# Editing a Nanobody Against a TNase-like Domain

## The target and its site

The target is a TNase-like domain-containing protein from the bacterium *Methyloceanibacter methanicus*. Its family is named for thermonuclease, an enzyme that cuts nucleic acids.

Target sequence: MRPGVRDDRPSAKLVAVDGDSLRASNGEEYRIFAIDAPELHQTCTDAKGKEWDCGRAAKTALAKLIRSGDVSCVEKATDKYGRNVAQCRAKGVPDIGETMVREGYAIDLGRKTGFAYAGVESEARAAGKGIWAGTFQRPGEWRENNPRTD

The site combines strands and loops. L14, A24, Y30, V71, C73 and V74 offer a largely nonpolar surface, while D70, E28 and E75 bring negative charge and R89 brings positive charge. A binder therefore meets a greasy patch with a charged rim.

The binder is a nanobody, a single antibody domain that reaches its target through three loops, CDR1 to CDR3. Numbering runs sequentially along each chain, not by an antibody scheme.

Starting binder: QVQLVESGGGPVEAGGSLRLSCAASGRTFRRLTMAWFRQAPGKEREFLSVLIWSSGSASIADSVKGRFTMSRDPAKITVYLQMNGLKPEDTAVYYCAASRTIRFSGPLYESDVDDWGQGTQVTVSS

In silico complex, binder last:
């Protein structure tokens, strides 16, 4: 940080990398606690059997939530890659992870996080929200079937 | 628990400068946030500045922008509040705060603070 040249600089810029990850301008990555979103290039099938880019839709949904402003995060854990596994909120959005699950852009991560959003997931599934409107491969299984090659 | 010790307060003439220090010790957070607040007599505690330890990134409240600057000593867990152009209305007890909450926009709220220092008095005479 350079003194005097950025007297009114606000906090670090934050962007969505995919549906469950954020990156701050200082390079730090934040993993949204307790959710698993479709991978960035993952597709889902809608109610009529048509493919849609659900991974990119999840990223867009997360980006929209953090653009509402007033974003903060609290560390819950550090994963094996050194990422801050964090519970985050934004203006009008008390729990970003919960909202992602409620709107059908992510699933509850399950036992590892104490089924934190299992009830919210059940509601989203029953209402046919987002990825629940049709069919999709669970993100963990999709990762196993589509490993990165680069 | 993080233990916080402020120092550097005291009397100062209007127009003068002071640098407050806050040393953190004990068990700190991996994602540590440190902040300065102040409380003038009869007023509510006011947010002044916040710093994210890992990056050194800091932001300052509009009310003191241009006069106050927050910085850190990377060699140990210590933050500073440099106060220039002091005015009688800056008279207050200045508090250091520590939090595991990282604010990407807006102030650090008191409800986000995990540990407070005991405060150091700054008195600005005219």
């Amino acid at each position: 940080m350079r003194p005097g040249v950025r007297d009114d600089r606000p906090s670090a810029k934050l962007v969505a990398v995919d549906g469950d990850s954020l990156r701050a301008s200082n390079g730090e990555e934040y993993r949204i606690f307790a959710i698993d979103a479709p991978e960035l290039h993952q597709t889902c099938t809608d109610a009529k059997g048509k493919e849609w880019d659900c991974g990119r839709a999840a990223k867009t949904a997360l980006a929209k939530l953090i653009r509402s402003g007033d974003v903060s995060c609290v560390e819950k854990a550090t994963d094996k890659y050194g990422r801050n596994v964090a519970q985050c909120r934004a203006k009008g959005v008390p729990d970003i992870g919960e909202t992602m699950v409620r709107e059908g852009y992510a699933i509850d991560l399950g036992r590892k996080t104490g089924f934190a959003y299992a009830g919210v997931e059940s509601e989203a599934r029953a209402a046919g929200k987002g990825i629940w409107a049709g069919t999709f491969q669970r993100p963990g299984e999709w990762r196993e079937n589509n490993p990165r090659t680069d | 628990q993080v233990q916080l010790v402020e120092s550097g307060g005291g009397p100062v003439e209007a127009g003068g400068s002071l640098r407050l220090s806050c040393a953190a010790s004990g068990r700190t957070f991996r994602r540590l946030t440190m902040a300065w607040f102040r409380q003038a007599p009869g007023k509510e505690r006011e947010f002044l500045s916040v710093l994210i330890w890992s990056s050194g990134s800091a932001s300052i409240a509009d009310s003191v922008k241009g006069r106050f600057t927050m910085s850190r000593d990377p060699a140990k867990i210590t933050v500073y509040l440099q106060m220039n152009g002091l005015k009688p209305e800056d008279t207050a007890v200045y508090y250091c705060a520590a939090s595991r909450t990282i604010r990407f926009s807006g102030p650090l709220y008191e409800s986000d603070v995990d540990d407070w220092g005991q405060g150091t008095q700054v008195t600005v005479s005219s």

In the starting model, the binder's F104 in CDR3 packs on L14, Y30, V71 and C73 of the target. Around it, R103 forms a salt bridge with D70, Y109 hydrogen-bonds to D70, and D112 forms a salt bridge with R89. In CDR1, R31 sits against E75 and N84, and R30 against T78.

Structures and binding effects alike are model predictions, so experiments could show something different. Each candidate below is compared with the template, the best design so far.

## S57K and F104W

For S57K with F104W, the model expects binding to fall a long way, so the template stays. S57, in CDR2, has no steady target contact, whereas F104 fills the nonpolar patch. Tryptophan is larger than phenylalanine and may not fit there, but the candidate has no reliable modelled pose and the two edits are not separated.

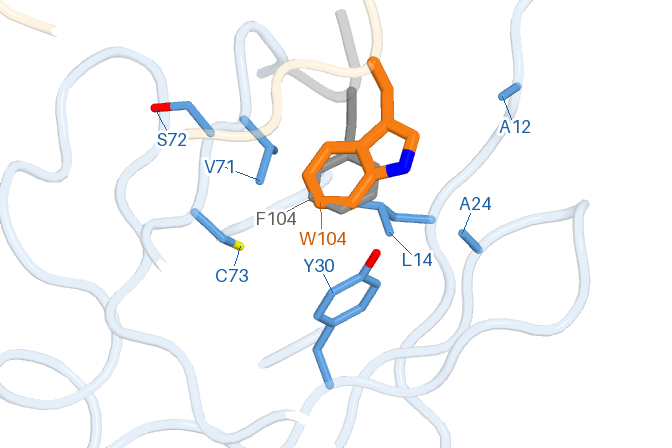
Close-up of F104W, with the old side chain gray, the new one orange and target residues A12, L14, A24, Y30, V71, S72 and C73 blue. Only one of the repeated predictions is pictured each time, with dashes for its possible hydrogen bonds; the description keeps to bonds found in a majority of the models.

## F104Y and Y109W

Per the model, F104Y with Y109W probably lowers affinity for the target by a large margin, and the template is kept. Tyrosine adds a polar hydroxyl to a ring that packs on L14, Y30, V71 and C73, which may suit that patch poorly. Y109W also removes the hydroxyl of a residue that hydrogen-bonds to D70. Either edit could be responsible, as the model settles on no clear pose.

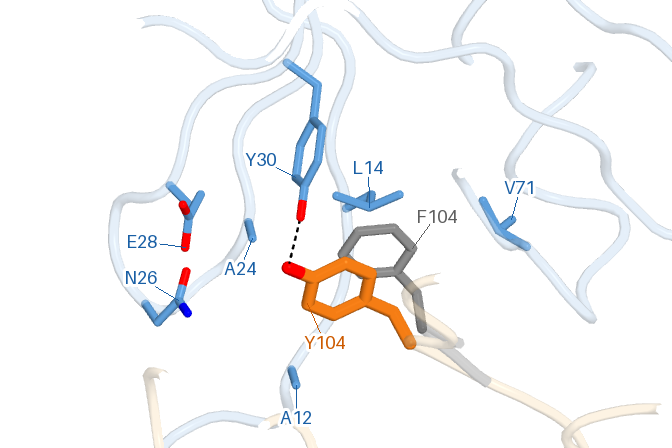
Close-up of F104Y, with target residues A12, L14, A24, N26, E28, Y30 and V71.

## R30K and D112K

For this binder, R30K with D112K is predicted to hinder binding severely; neither edit is carried forward. R30K keeps the positive charge near T78. D112K reverses a charge, replacing the partner of the target's R89 with a lysine that would likely repel it. That is the more natural suspect, though the pair is tested only together and its pose is uncertain.

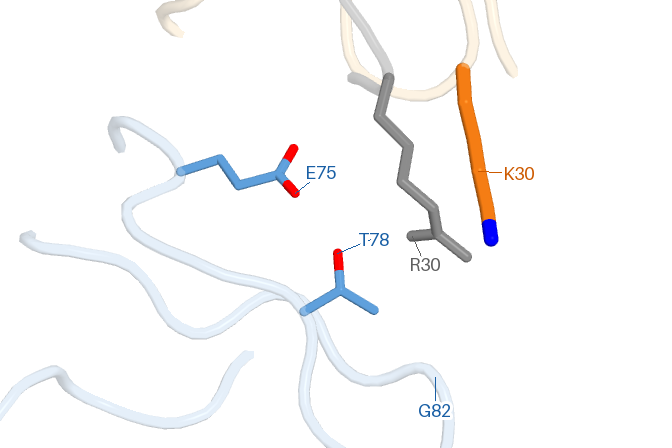
Close-up of R30K, with the variant laid onto the earlier design's pose and target residues E75, T78 and G82.

## Y109H and D112N

Now, when it comes to Y109H with D112N, predicted binding to the target gets much worse, and the template stands. In the template, Y109 hydrogen-bonds to D70 and D112 pairs with R89. Histidine is smaller than tyrosine, and asparagine has no charge with which to keep the salt bridge. Without a dependable pose, the loss cannot be assigned to one edit.

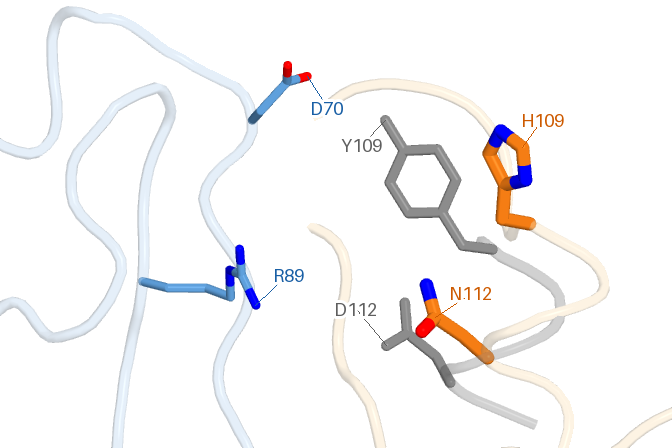
Close-up of D112N and Y109H, with target residues D70 and R89.

## R31S and F104Y

R31S with F104Y is likely, relative to the template, strongly detrimental to binding the target, so both are dropped. Serine is short and uncharged where R31 packs on E75 and N84 and hydrogen-bonds to the backbone of G82. F104Y again brings a hydroxyl to the nonpolar patch. Both changes could plausibly cost binding, and no trustworthy pose helps to separate them.

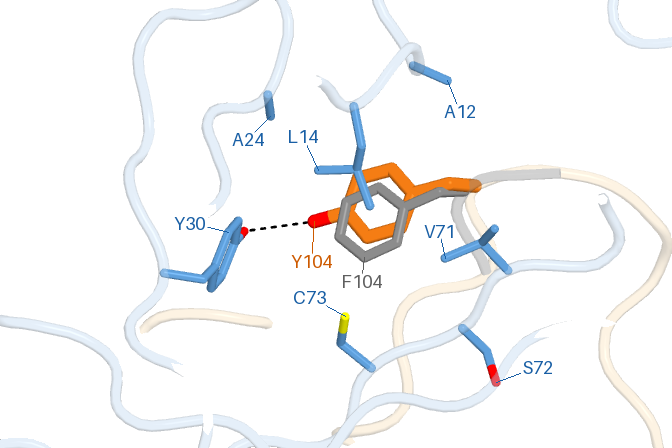
Close-up of F104Y, with target residues A12, L14, A24, Y30, V71, S72 and C73.

## R31K and S105N

Predicted binding to the target is what is examined for the R31K and S105N candidate, and the result is near parity with the template, which is retained. K31 still packs on E75 but loses the arginine's contacts with N84 and G82. N105 makes only slight contact with A12, D70 and V71, where S105 had hydrogen-bonded to the backbone of D70 and V71. Keeping a positive charge beside E75 may help offset these losses.

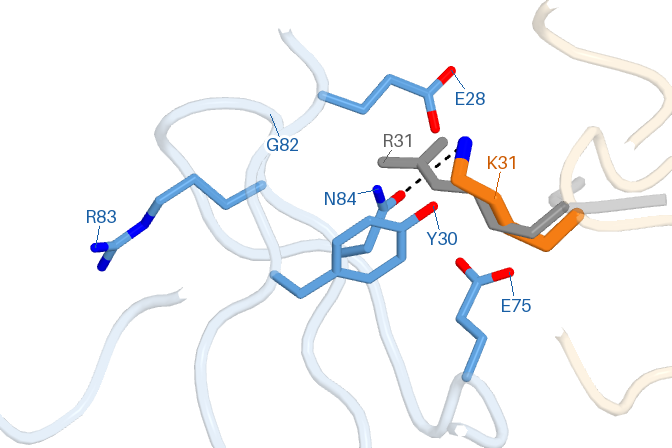
Close-up of R31K, with target residues E28, Y30, E75, G82, R83 and N84.

## R30G and S59L

For R30G with S59L, the model expects binding to hold at about the same level, and the template does not change. G30 gives up the hydrogen bond and packing on T78, leaving a faint contact with E75. In CDR2, L59 packs on the target's R9, which S59 only brushed. The new contact may compensate for the lost one, or neither may matter much.

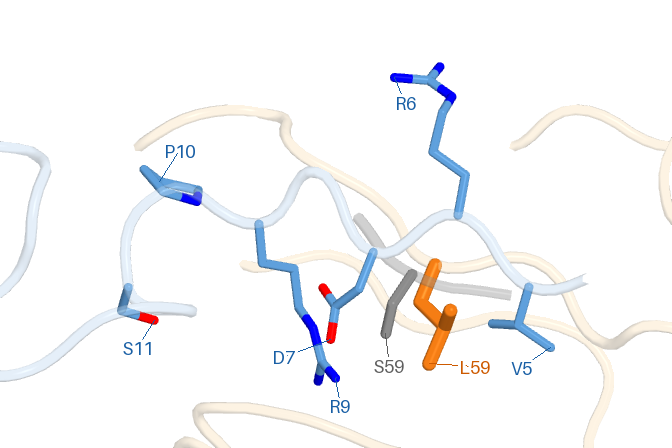
Close-up of S59L, with target residues V5, R6, D7, R9, P10 and S11.

## R100N and T101S

Per the model, R100N with T101S probably lowers affinity for the target substantially, so the template remains. Both original CDR3 residues pack on V74, a nonpolar side chain. Both replacements are smaller, and serine lacks threonine's methyl group, so a weaker cover over V74 is a reasonable inference. The pose is too uncertain to confirm it.

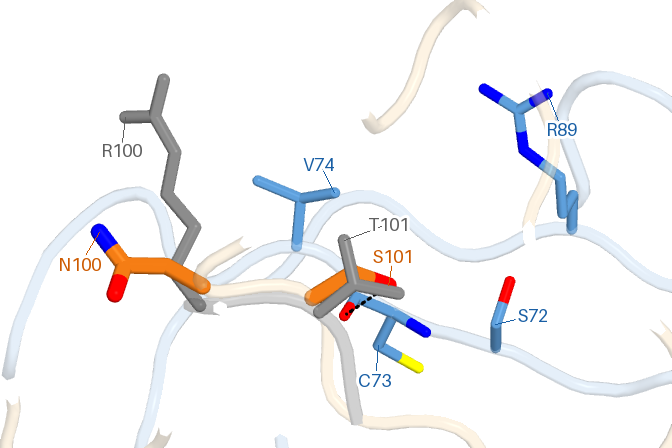
Close-up of T101S and R100N, with target residues S72, C73, V74 and R89.

## R31E and D112G

For this binder, R31E with D112G is predicted to hinder binding greatly, and neither is kept. Glutamate places negative charge where R31 had faced the target's E75, so repulsion is likely. Glycine also removes the side chain that pairs with R89. The modelled pose is unreliable, and the cost cannot be divided between the edits.

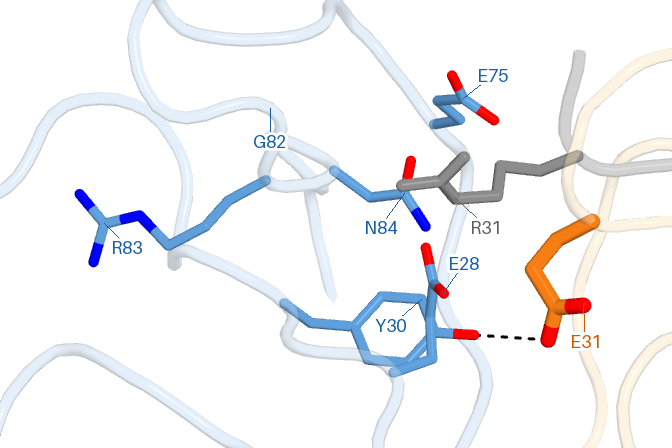
Close-up of R31E, with target residues E28, Y30, E75, G82, R83 and N84.

## R30S and D112N

Now, when it comes to R30S with D112N, predicted binding to the target stays roughly where it was, and the template is unchanged. Neither new side chain keeps a steady contact, so the links to T78 and R89 are lost. The pose shifts: R31 gains a hydrogen bond to T78 but loses its backbone bond to E75, while R100 leaves V74 and R103 no longer packs on S72. Here the salt bridge to R89 appears dispensable, though the contacts do not show what makes up for it.

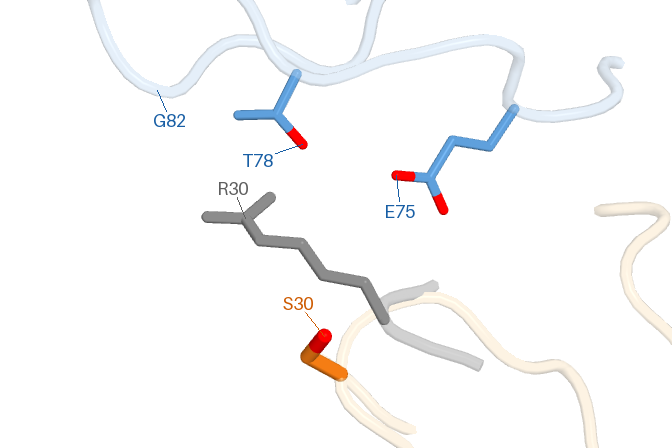
Close-up of R30S, with target residues E75, T78 and G82.

## R30Y and A58V

R30Y with A58V is likely, relative to the template, close to neutral for binding the target, so the template stays. Y30 exchanges T78 for packing on E75. V58 gains a backbone-to-backbone hydrogen bond with D7, S59 bonds to the backbone of R9, and F104 adds a backbone bond with A12. R31 loses its backbone bond to E75. More contacts, then, need not mean a stronger predicted binder.

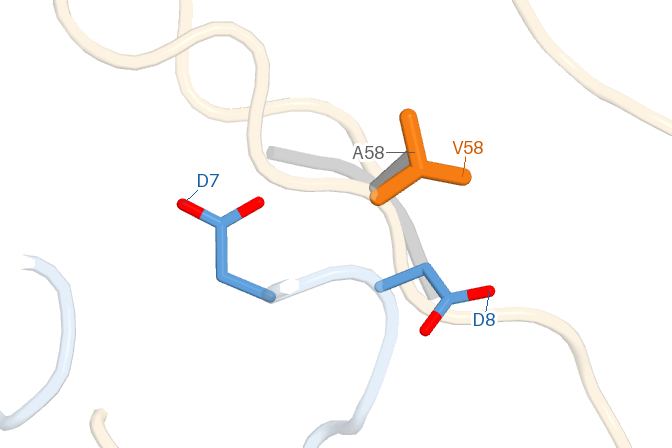
Close-up of A58V, with the old binder laid onto the new pose and target residues D7 and D8.

## S59A and G106D

Predicted binding to the target is what is examined for the S59A and G106D candidate, and the result is a large loss relative to the template, which is kept. S59 touches R9 only lightly. G106 lies near D70, so aspartate there would set two negative charges close together, a likely source of repulsion. With no firm pose, this remains an inference.

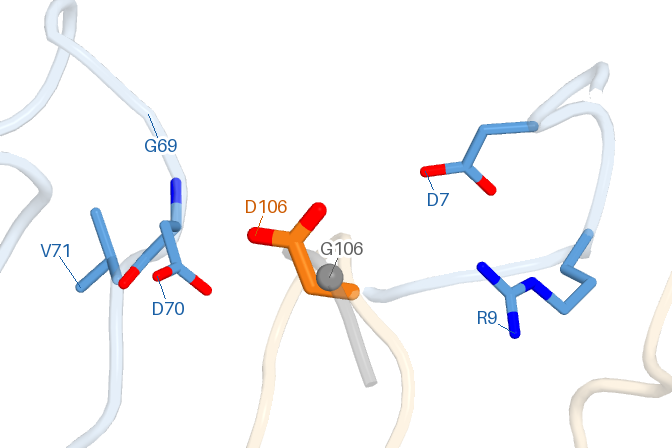
Close-up of G106D, with target residues D7, R9, G69, D70 and V71.

## R31N and T101V

For R31N with T101V, the model expects binding to hold about level, and the template is retained. N31 keeps the backbone bond to E75 and the packing on E75 and N84, and its side chain hydrogen-bonds to both. It loses the bond to G82. V101 still packs on V74, as a nonpolar side chain should be able to do.

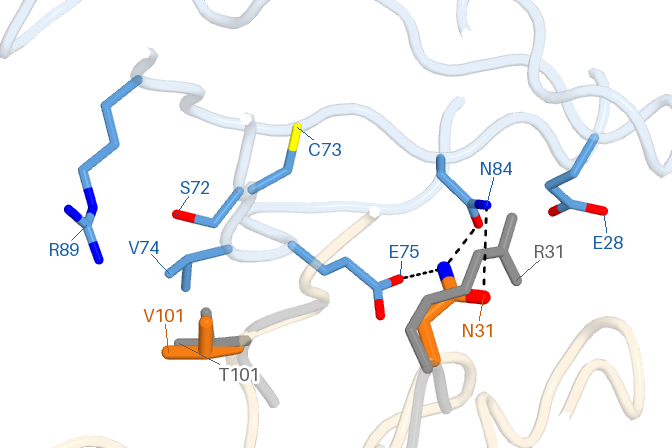
Close-up of R31N and T101V, with target residues E28, S72, C73, V74, E75, N84 and R89.

## S54R and F104Y

Per the model, S54R with F104Y probably lowers affinity for the target by a wide margin, so neither edit is adopted. S54 in CDR2 hydrogen-bonds to E28; arginine is far larger, though its charge could in principle suit E28. F104Y once more adds polarity at the nonpolar patch. The pose is not dependable, and the edits remain entangled.

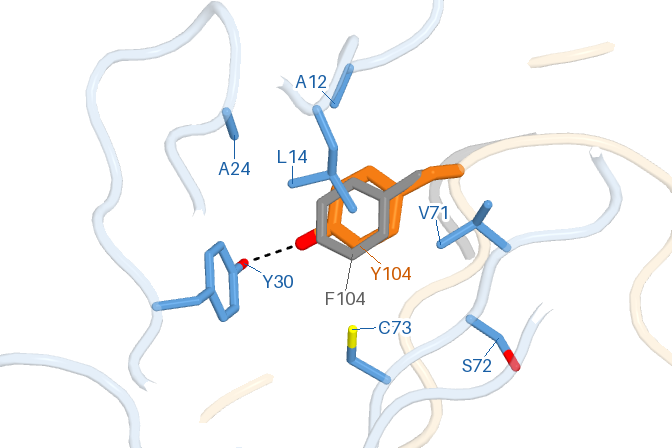
Close-up of F104Y, with target residues A12, L14, A24, Y30, V71, S72 and C73.

## S55G and T101V

For this binder, S55G with T101V is predicted to help binding, and both edits enter the template. S55 made only slight contact with N26, and G55 makes none that is steady. V101 keeps the packing on V74. R31 loses its backbone bond to E75 and its side-chain bond to the backbone of G82, so the contacts do not explain the gain, nor do they show which edit supplies it.

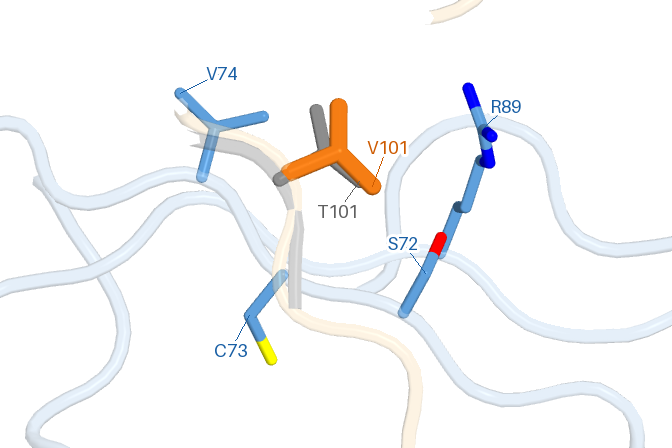
Close-up of T101V, with target residues S72, C73, V74 and R89.

## I52T and S105G

Now, when it comes to I52T with S105G, predicted binding to the target gets better, and both edits join S55G and T101V in the template. I52 and S105 each touched R9 only lightly in that template. T52 has no steady contact, and G105 grazes S11. The pose shifts, but these local contacts do not account for the improvement, which belongs to the pair.

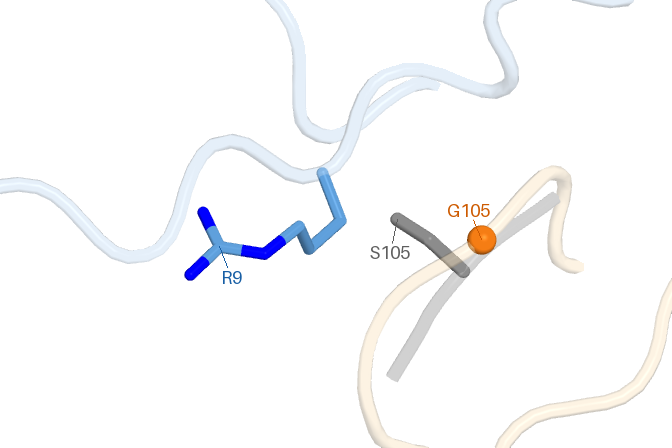
Close-up of S105G, with target residue R9.

## G56S and D112E

G56S with D112E is likely, relative to the template, highly detrimental to binding the target, so the template stays. E112 keeps the salt bridge with R89, so loss of that bond is not the cause. S56 lightly touches P10, A12 and N26. The pose shifts, F104 no longer packs on S72, and Y109 no longer packs on D70. The added bulk of either edit may disturb the fit.

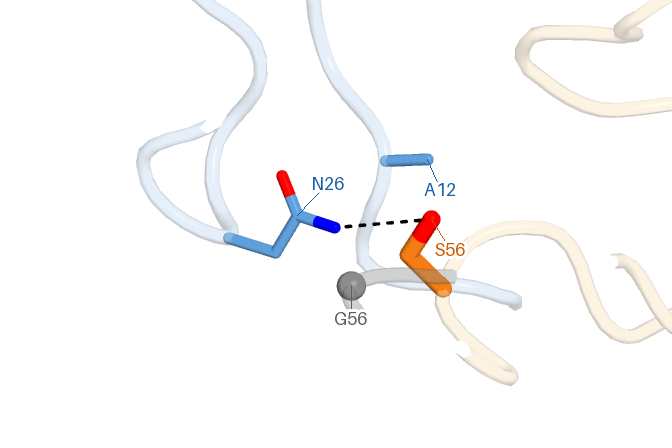
Close-up of G56S, with target residues A12 and N26.

## G56S and Y109L

Predicted binding to the target is what is examined for the G56S and Y109L candidate, and the result is a large loss relative to the template, which is kept. Y109 hydrogen-bonds to D70 and packs on it; leucine cannot make that hydrogen bond and only grazes R89. The pose also shifts, costing the salt bridge between R103 and D70 and the packing of F104 on S72. Loss of the polar link to D70 may contribute, alongside any effect of G56S.

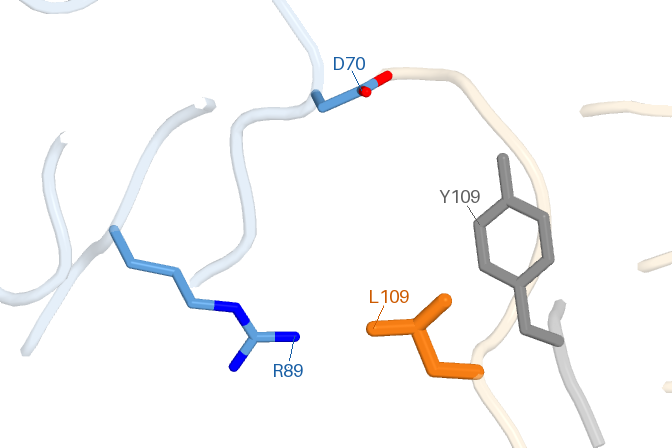
Close-up of Y109L, with target residues D70 and R89.

## The final design

The best design carries I52T, S55G, T101V and S105G, and is predicted to bind far better than the start.

Final binder: QVQLVESGGGPVEAGGSLRLSCAASGRTFRRLTMAWFRQAPGKEREFLSVLTWSGGSASIADSVKGRFTMSRDPAKITVYLQMNGLKPEDTAVYYCAASRVIRFGGPLYESDVDDWGQGTQVTVSS

Its modelled interface, held with moderate confidence, keeps F104 on the nonpolar patch, R103 and Y109 on D70, and D112 on R89. R31 now forms salt bridges with E28 and E75 and hydrogen-bonds to N84. W53 packs on E28, and the backbone of S54 bonds to N26.

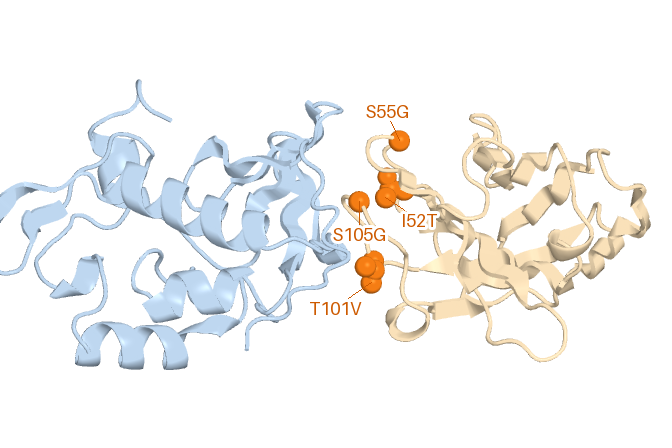
The whole final complex, with the target pale blue, the binder pale orange and the side chains that differ from the start shown as orange spheres.

## What this target wants from a binder

The predictions favor an aromatic, fully nonpolar side chain at 104, set against L14, Y30, V71 and C73. Every candidate with tyrosine or tryptophan there fell far, though always alongside another edit. They also favor tyrosine at 109, facing D70: tryptophan, histidine and leucine all accompanied large losses, again never alone. R103 was not edited, but its positive charge suits D70.

At 31, a side chain that can engage E75 seems best. Lysine and asparagine held level, while serine and glutamate appeared in much weaker candidates. At 101, valine suits V74 and is part of the final design. Position 30 looks tolerant, since glycine, serine and tyrosine all appeared in candidates that held level.

Position 112 calls for more caution. Aspartate pairs well with R89, yet asparagine was tolerated beside R30S, and glutamate kept the salt bridge in a candidate that fell far. A positive charge there is best avoided, as is a negative one at 106, near D70. Glycine at 56 is also worth keeping, because both candidates with serine there lost heavily, though each carried a second edit.

Finally, small residues at 52, 55 and 105 accompany the predicted gains without adding clear contacts. The predictions favor protecting the central contacts first, then testing modest changes around them, ideally one at a time.